# A nanobody interface with bacterial Immunity protein 27

The target is Immunity protein 27 of a bacterial polymorphic toxin system. The site combines a largely hydrophobic surface, an acidic stretch of helix and a glycine-containing loop flanked by arginines. All structures and binding outcomes here are predictions, and none is measured in an assay.

Target sequence: MQLTPEETQLIGAWLYTNAKLQADANAQRIEWLLDHQLRYVARDESGWLRLYQDPADGRYWELSFPQGHLQGGGPPALTRLEREEAIRRYGLVC

Starting nanobody sequence: QVQLVESGGGLVQAGGSLRLSCAASGSSFLGAPMGWYRQAPGKQRELVAAISSVGSAKYADSVKGRFTLSRDNAKNTVYLQMNSLKPEDTAVYYCNVLVALSYWGQGTQVTVSS

In silico complex, binder last:
Amino acid sequence: MQLTPEETQLIGAWLYTNAKLQADANAQRIEWLLDHQLRYVARDESGWLRLYQDPADGRYWELSFPQGHLQGGGPPALTRLEREEAIRRYGLVC
Amino acid sequence: QVQLVESGGGLVQAGGSLRLSCAASGSSFLGAPMGWYRQAPGKQRELVAAISSVGSAKYADSVKGRFTLSRDNAKNTVYLQMNSLKPEDTAVYYCNVLVALSYWGQGTQVTVSS
């Protein structure tokens, strides 16, 4: 499912089902987008953040794990970055 | 889609060591942050350790100082060195890409006897 023009953030969550750790619908959508739609561009210096670009409209998206301290690890989030901020934070060459 | 193969488990006495390996293939997620998880009978699967794309690692409090996570990006493999093992570490251990928990490998059994 493609990102809409109005979306600026997708936040996944982990679910425990029968003692298993499973992705919720948003986390599954993030995984699909990263594997099928978004193009990997760069990682940050820490290696925990990754920058992607949507080829359909050129928007930049940052993959993060904002609650990485949780049992089972933090769920993924995708956050839109403005082009200028993406260039600055990831050292992109224009 | 990612394929994950865990190996290196076994039976070991308390205080012993094991080294787990996780080979990843077949995915655009290669090189992304990865983690090791474990699940003991009757318990929820839990994150044990995670490693960034550049090898910076984080650990659950229960294993800090005893487990060391490393990666070889050229081989798309992560390693979990487990030292000073305790019976409480007995579990099936799984690796995965942190963003992609929709699919799991079969895991590798670690059994620590007292």
């Amino acid at each position: 499912m493609q990102l809409t023009p109005e979306e600026t953030q997708l936040i996944g969550a982990w679910l425990y089902t029968n003692a298993k750790l499973q992705a919720d619908a948003n986390a599954q959508r993030i995984e699909w987008l990263l594997d099928h739609q978004l193009r990997y561009v760069a990682r940050d210096e820490s290696g925990w953040l990754r920058l992607y670009q949507d080829p359909a409209d050129g928007r930049y998206w940052e993959l993060s794990f904002p609650q990485g301290h949780l049992q089972g690890g933090g769920p993924p989030a995708l956050t839109r970055l403005e082009r200028e901020e993406a260039i600055r934070r990831y050292g992109l060459v224009c | 889609q990612v394929q994950l193969v865990e190996s290196g488990g076994g039976l070991v006495q308390a205080g012993g060591s094991l080294r787990l390996s996780c080979a990843a293939s077949g995915s655009s997620f290669l090189g992304a942050p990865m983690g090791w998880y474990r699940q003991a009978p009757g318990k929820q699967r839990e994150l044990v350790a995670a490693i960034s794309s550049v090898g910076s690692a984080k650990y659950a409090d229960s294993v800090k100082g005893r487990f060391t996570l490393s990666r070889d990006n050229a081989k798309n493999t992560v390693y979990l060195q487990m030292n000073s093992l305790k019976p409480e570490d007995t579990a099936v251990y799984y690796c995965n890409v942190l963003v992609a928990l929709s699919y799991w490998g079969q895991g590798t059994q670690v059994t620590v006897s007292s």

Residues are numbered sequentially along each chain, without an antibody numbering scheme. In the starting model, the binder's CDR1 and CDR3 share the target's helix at E31, L34 and D35, and CDR3 also reaches W14, L21, L63 and F65. CDR2 lies along the target's S46, G47 and W48, while the framework meets its Y16, A19 and L21. Each round applies one or more swaps to the running best.

## CDR3 and its partners in CDR2

Round 1 swaps L to S at position 101 in CDR3. Set against the running best, the variant is predicted to bind less well. The leucine rests against the target's W14 and L21, whereas the serine reaches only W14. Elsewhere, the binder's F29 and A100 lose touch with the target's E31, and its S53 loses a hydrogen bond to the target's R50. A small polar side chain probably covers this hydrophobic patch poorly, and the starting design stays.

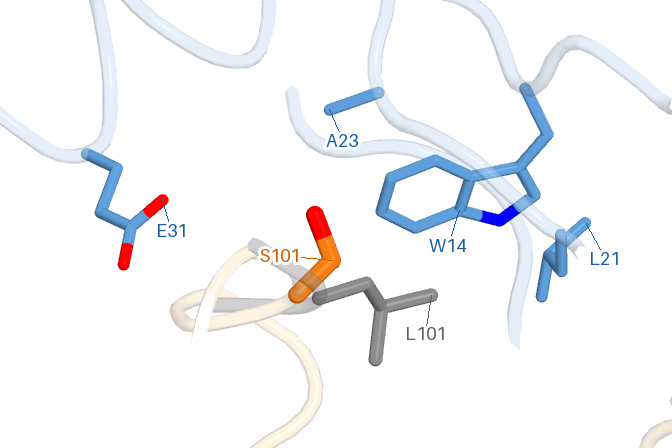
L to S at position 101 near the target's W14, L21, A23 and E31, with the old side chain gray, the new one orange and target residues blue. In every panel, a dashed line is a polar contact in that particular model; the text goes by what most predictions agree on, which may be fewer bonds.

Round 2 swaps V to A at position 99 in CDR3. With this applied, binding is presumably enhanced. The alanine keeps the valine's contacts with the target's L63 and F65 but gives up L34 and P76. The binder's L47 leaves the target's G73, while new hydrogen bonds join the backbone of binder Q1 to target D35, and binder W104 to the backbone of target L21. The smaller residue may let the whole nanobody settle more comfortably. A99 is carried forward.

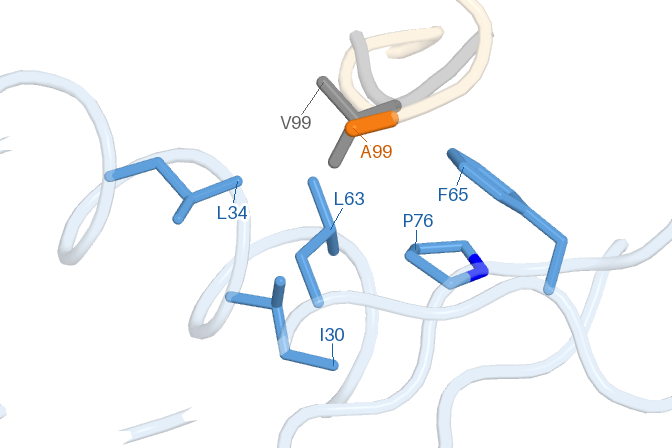
V to A at position 99, with the target's I30, L34, L63, F65 and P76.

Round 3 swaps S to T at position 52 and K to D at position 58, both in CDR2, and L to V at position 101. One would expect this variant to bind far more weakly than the running best. Beforehand, S52 donates a hydrogen bond to the backbone of the target's S46, K58 lies against its W48, and L101 covers its W14 and L21. The variant cannot be placed reliably on the target, so no individual swap can be blamed, and all are dropped.

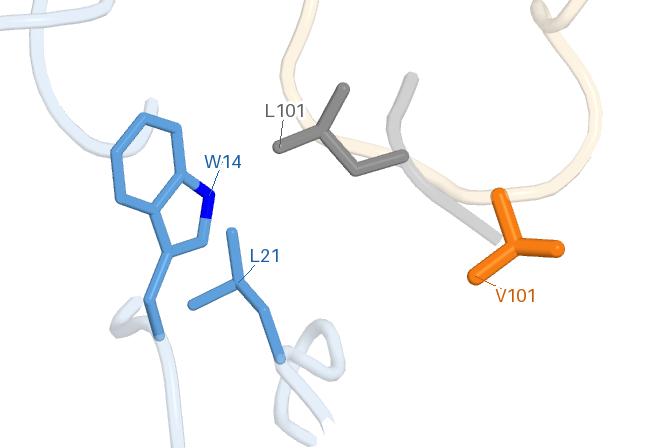
L to V at position 101, with the target's W14 and L21.

Round 4 swaps S to G at position 53 in CDR2 and L to P at position 98 in CDR3. Against the running best, predicted binding is superior. The glycine forfeits the serine's hydrogen bond to the target's R50, but keeps the backbone pairing with G47 and adds a backbone hydrogen bond to R43. The proline retains the leucine's contact with the target's F65 and also meets W14 and G73. The binder's L30 gains a backbone hydrogen bond to the target's R50, and its Y37 and L47 reach the target's W14 and Q71, respectively. Glycine may allow a closer approach while proline stiffens CDR3, but their contributions cannot be separated. Both are kept.

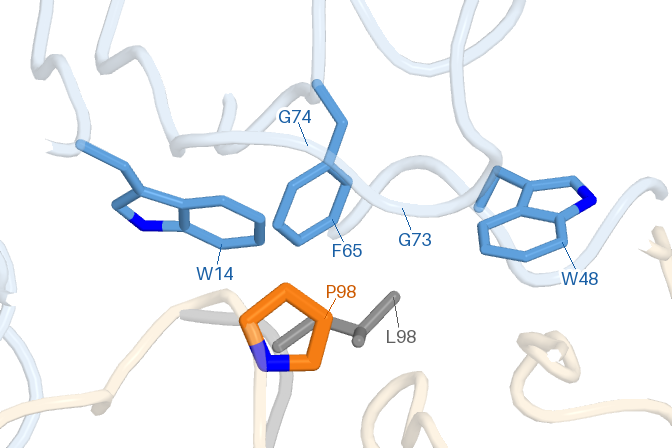
L to P at position 98, with the target's W14, W48, F65, G73 and G74.

## CDR1, CDR3 and the acidic helix

Round 5 swaps A to V at position 32 in CDR1. Binding is presumably maintained at about the same level. Both residues lean on the target's R50, so the extra methyl groups appear to be accommodated without finding a new partner. The running best keeps A32.

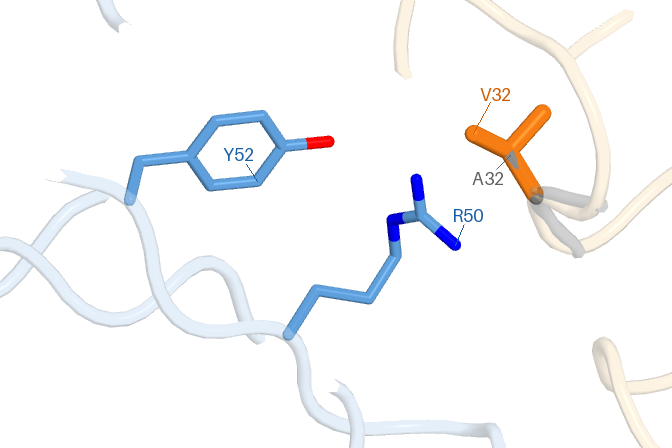
A to V at position 32, with the target's R50 and Y52.

Round 6 swaps A to K at position 100 in CDR3. One would expect the variant to bind more weakly. Like the alanine, the lysine touches the target's E31, and it adds contact with L34 and a salt bridge to D35. However, the binder's Q1 loses its hydrogen bond to that same D35, its S28 fits less closely there, and its F29 leaves the target's L34. The lysine seems to compete for a surface the binder already uses, which would outweigh the complementary charge. A100 stays.

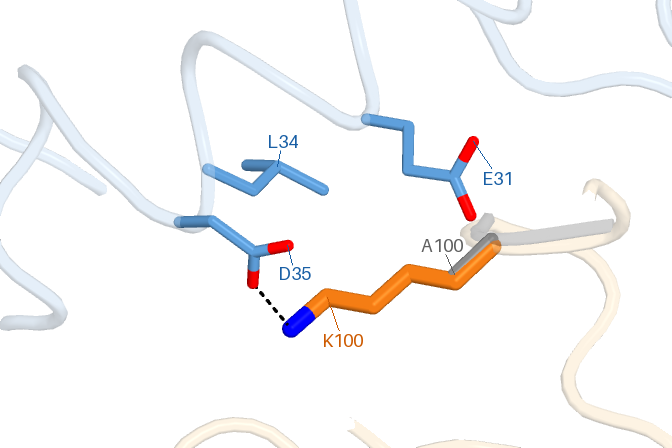
A to K at position 100, with the target's E31, L34 and D35.

Round 7 swaps A to L at position 100 and S to G at position 102, both in CDR3. Compared with the running best, computed binding is far inferior. The leucine finds no partner beyond the target's E31. The glycine preserves a backbone hydrogen bond to E31 but lacks the hydroxyl that supplies the serine's side-chain bond. The binder's Q1 and S28 also release the target's D35. Added bulk, the missing hydroxyl or both could be responsible, and neither swap is kept.

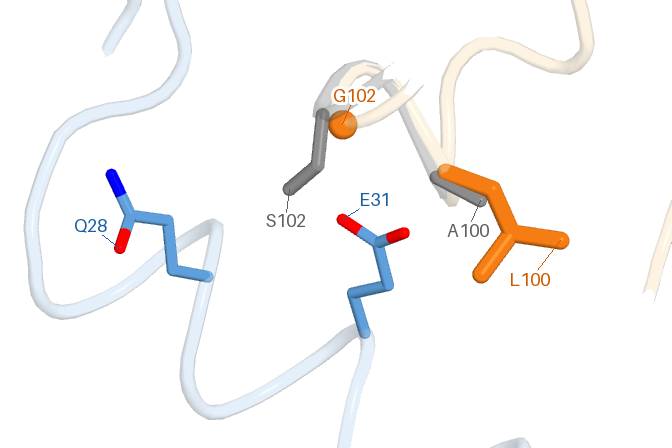
S to G at position 102 and A to L at position 100, with the target's Q28 and E31.

Round 8 swaps A to W at position 32 and K to S at position 58. With these applied, binding is presumably much reduced. The tryptophan still contacts just the target's R50. The serine exchanges the lysine's contacts with the target's W48 and G72 for a hydrogen bond to the backbone of Q71, and the binder's Q1 and S28 again part from the target's D35. The large ring may displace CDR1, or the lysine's long chain may be missed beside W48. The running best is unchanged.

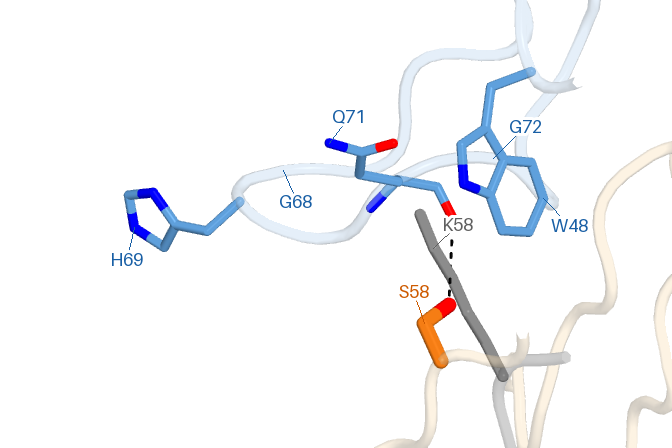
K to S at position 58, with the target's W48, G68, H69, Q71 and G72.

Round 9 swaps L to Y at position 30 in CDR1. One would expect the variant to bind about as tightly as the running best. The leucine engages the target's R50 through its backbone, and the tyrosine only grazes that residue. The side chain here probably contributes little to the interface. L30 is retained.

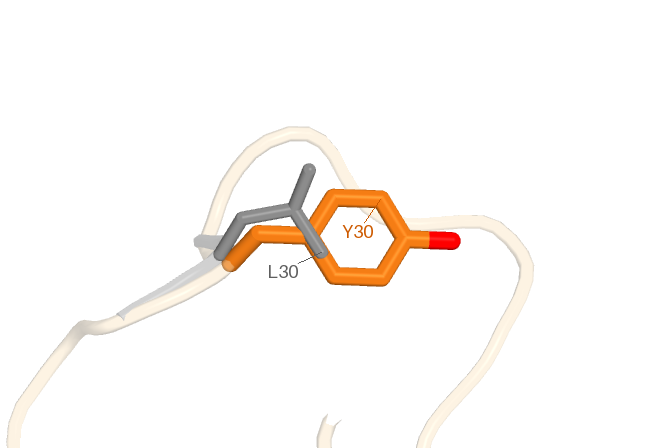
L to Y at position 30, with no target residue close enough to be drawn.

## CDR2 and the loop around the target's G47

Round 10 swaps S to M at position 52 and L to I at position 101. Set against the running best, the variant is predicted to bind far less well. No trustworthy arrangement of the complex emerges, so the new contacts are unknown. Methionine cannot reproduce the serine's hydrogen bond to the target's S46 backbone and may crowd G47 and W48, although this round does not separate it from the isoleucine. The pair is discarded.

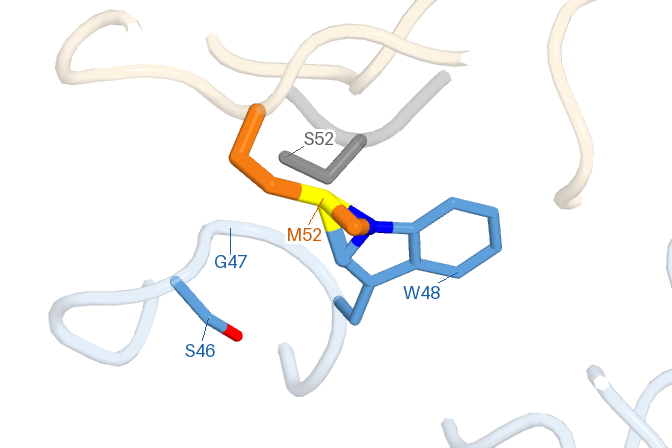
S to M at position 52, with the target's S46, G47 and W48.

Round 11 swaps A to K at position 32, G to P at position 53 and A to Q at position 100. Binding is presumably reduced by a wide margin. The model is again too uncertain to show contacts, but each swap has a plausible cost. Lysine brings positive charge toward the target's R50, proline restricts a backbone that pairs with the target's G47, and glutamine adds bulk beside its E31. None is carried forward.

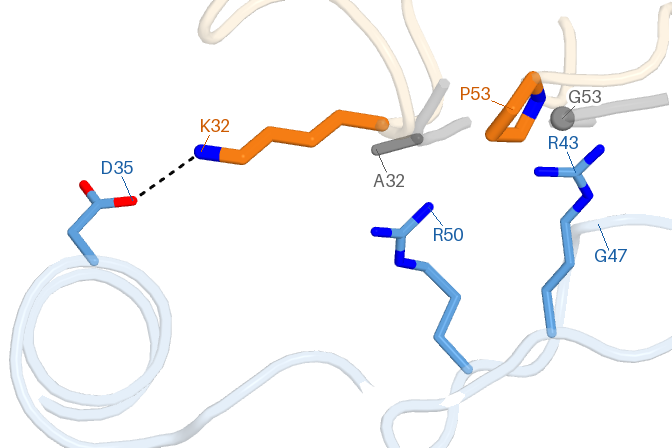
G to P at position 53 and A to K at position 32, with the target's D35, R43, G47 and R50.

Round 12 swaps G to N at position 53. One would expect this variant to bind more weakly. The glycine's backbone hydrogen bonds to the target's R43 and G47 disappear, and the asparagine merely brushes R43, G47 and R50. A new contact between binder F29 and target E31 does not compensate. The position appears to work through close backbone approach, which this side chain hinders. G53 stays.

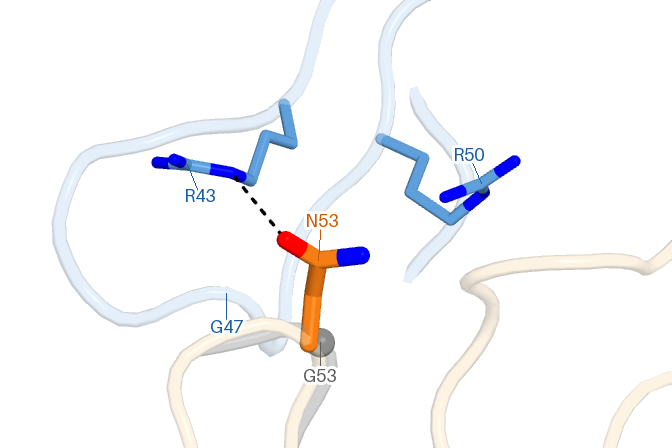
G to N at position 53, with the target's R43, G47 and R50.

## The aromatic surface and its rim

Round 13 swaps A to Y at position 32, A to L at position 50 in CDR2 and P to V at position 98. Against the running best, predicted binding is far inferior. The tyrosine remains on the target's R50, the leucine keeps W48 but loses G72, and the valine keeps F65 and G73 but loses W14. The binder's Y37 gains contact with the target's G72, including a hydrogen bond, while its Q1 and S28 lose the target's D35. This suggests a shift of the whole binder, attributable to no single swap. All are dropped.

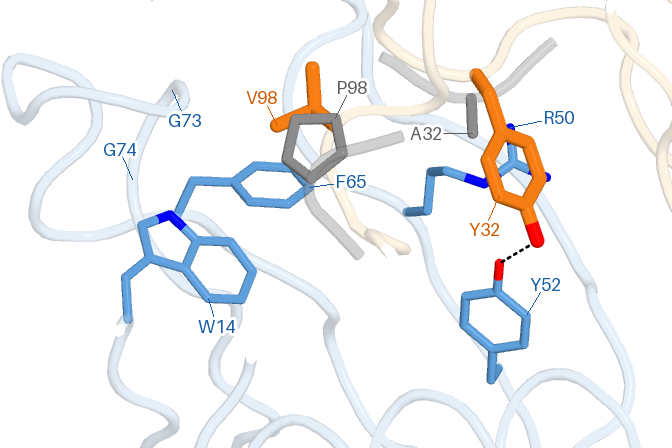
P to V at position 98 and A to Y at position 32, with the target's W14, R50, Y52, F65, G73 and G74.

Round 14 swaps P to M at position 33 in CDR1 and S to N at position 56 in CDR2. With both applied, binding is presumably much reduced. The methionine adds the target's G73 to the proline's contacts with W48 and F65. The asparagine bonds to the target's S46 backbone and lies against W48, both of which the serine only skims. Yet the binder's Q1 and S28 loosen from the target's D35, and its L30 loses the hydrogen bond to R50. The proline may hold CDR1 in shape, though it is not tested alone. Neither swap is kept.

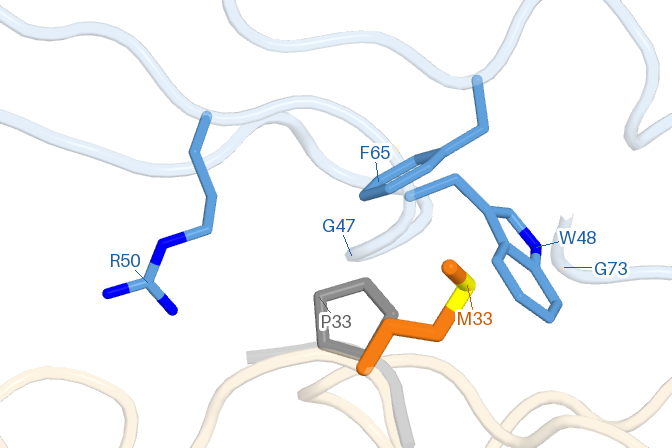
P to M at position 33, with the target's G47, W48, R50, F65 and G73.

Round 15 swaps A to F at position 99. One would expect the variant to bind far more weakly. The ring extends beyond the target's L63 and F65 to L34, R50 and P76, but the binder's S28 and F29 lose the target's D35 and L34, respectively. Together with the valine result, this suggests that bulk here props the binder away from its preferred seat. A99 remains.

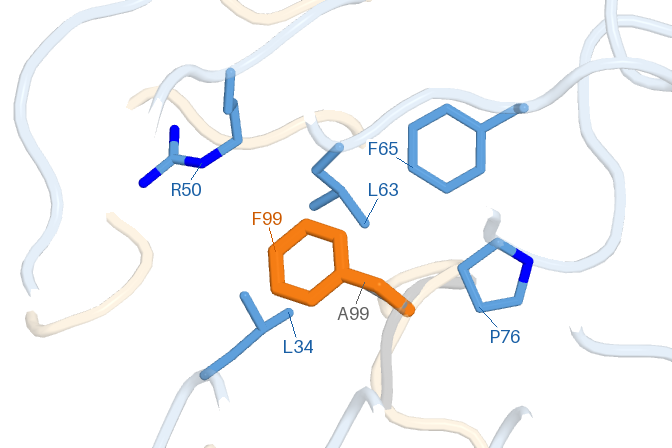
A to F at position 99, with the target's L34, R50, L63, F65 and P76.

Round 16 swaps F to W at position 29 in CDR1, A to I at position 32 and L to I at position 101. Set against the running best, computed binding is superior. W29 keeps the target's L34 and D35, I32 stays on its R50, and I101 holds its W14 while trading L21 for A23. Larger CDR1 side chains may fit the same partners more fully, but the contacts do not show which swap helps. That I101 is tolerated here points toward M52 as the difficulty in round 10. All three swaps are kept.

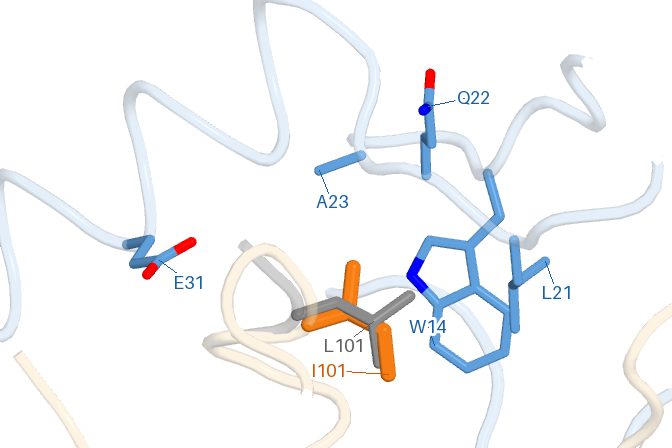
L to I at position 101, with the target's W14, L21, Q22, A23 and E31.

## What the target asks of a binder

The best design overall carries W29, I32, G53, P98, A99 and I101. It has a confidently modelled interface and is predicted to bind far better than the starting nanobody.

Final sequence: QVQLVESGGGLVQAGGSLRLSCAASGSSWLGIPMGWYRQAPGKQRELVAAISGVGSAKYADSVKGRFTLSRDNAKNTVYLQMNSLKPEDTAVYYCNVPAAISYWGQGTQVTVSS

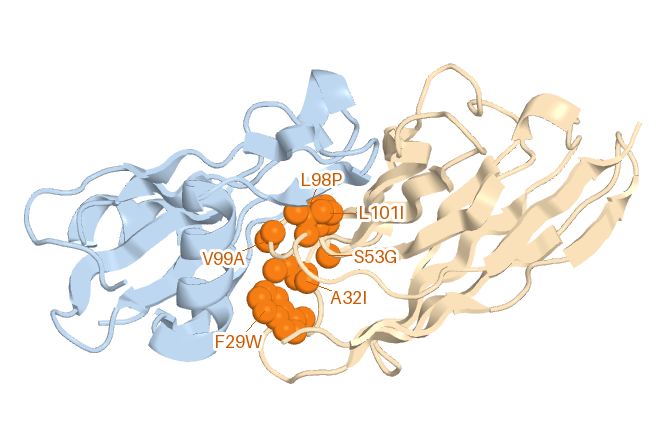
The whole final complex, with the target pale blue, the binder pale orange and the side chains that differ from the start as orange spheres.

In CDR3, the predictions favor alanine at position 99 against the target's L63 and F65, alanine at position 100 beside its E31, and leucine or isoleucine at position 101 over its W14. In CDR2, they favor glycine at position 53, whose backbone meets the target's R43 and G47.

Support for the binder's S52 and S102 as hydrogen-bonding residues, P33 and P98 as compact rings, and K58 beside the target's W48 comes only from combined swaps. Position 29 carries an aromatic ring throughout, and position 30 tolerates tyrosine. Position 32 accepts small or branched aliphatic residues, while aromatics and lysine appear there only in variants predicted to bind much more weakly. The framework contacts with the target's Y16, A19 and L21 persist in the final design, but those binder positions are untested.

The predictions disfavor bulk at binder position 99, lysine at 100, serine at 101 and asparagine at 53. More generally, they disfavor gaining a local contact at the expense of the existing fit: whenever the binder's S28 loosens from the target's D35, predicted binding falls, even when the variant gains a salt bridge or a broader hydrophobic contact.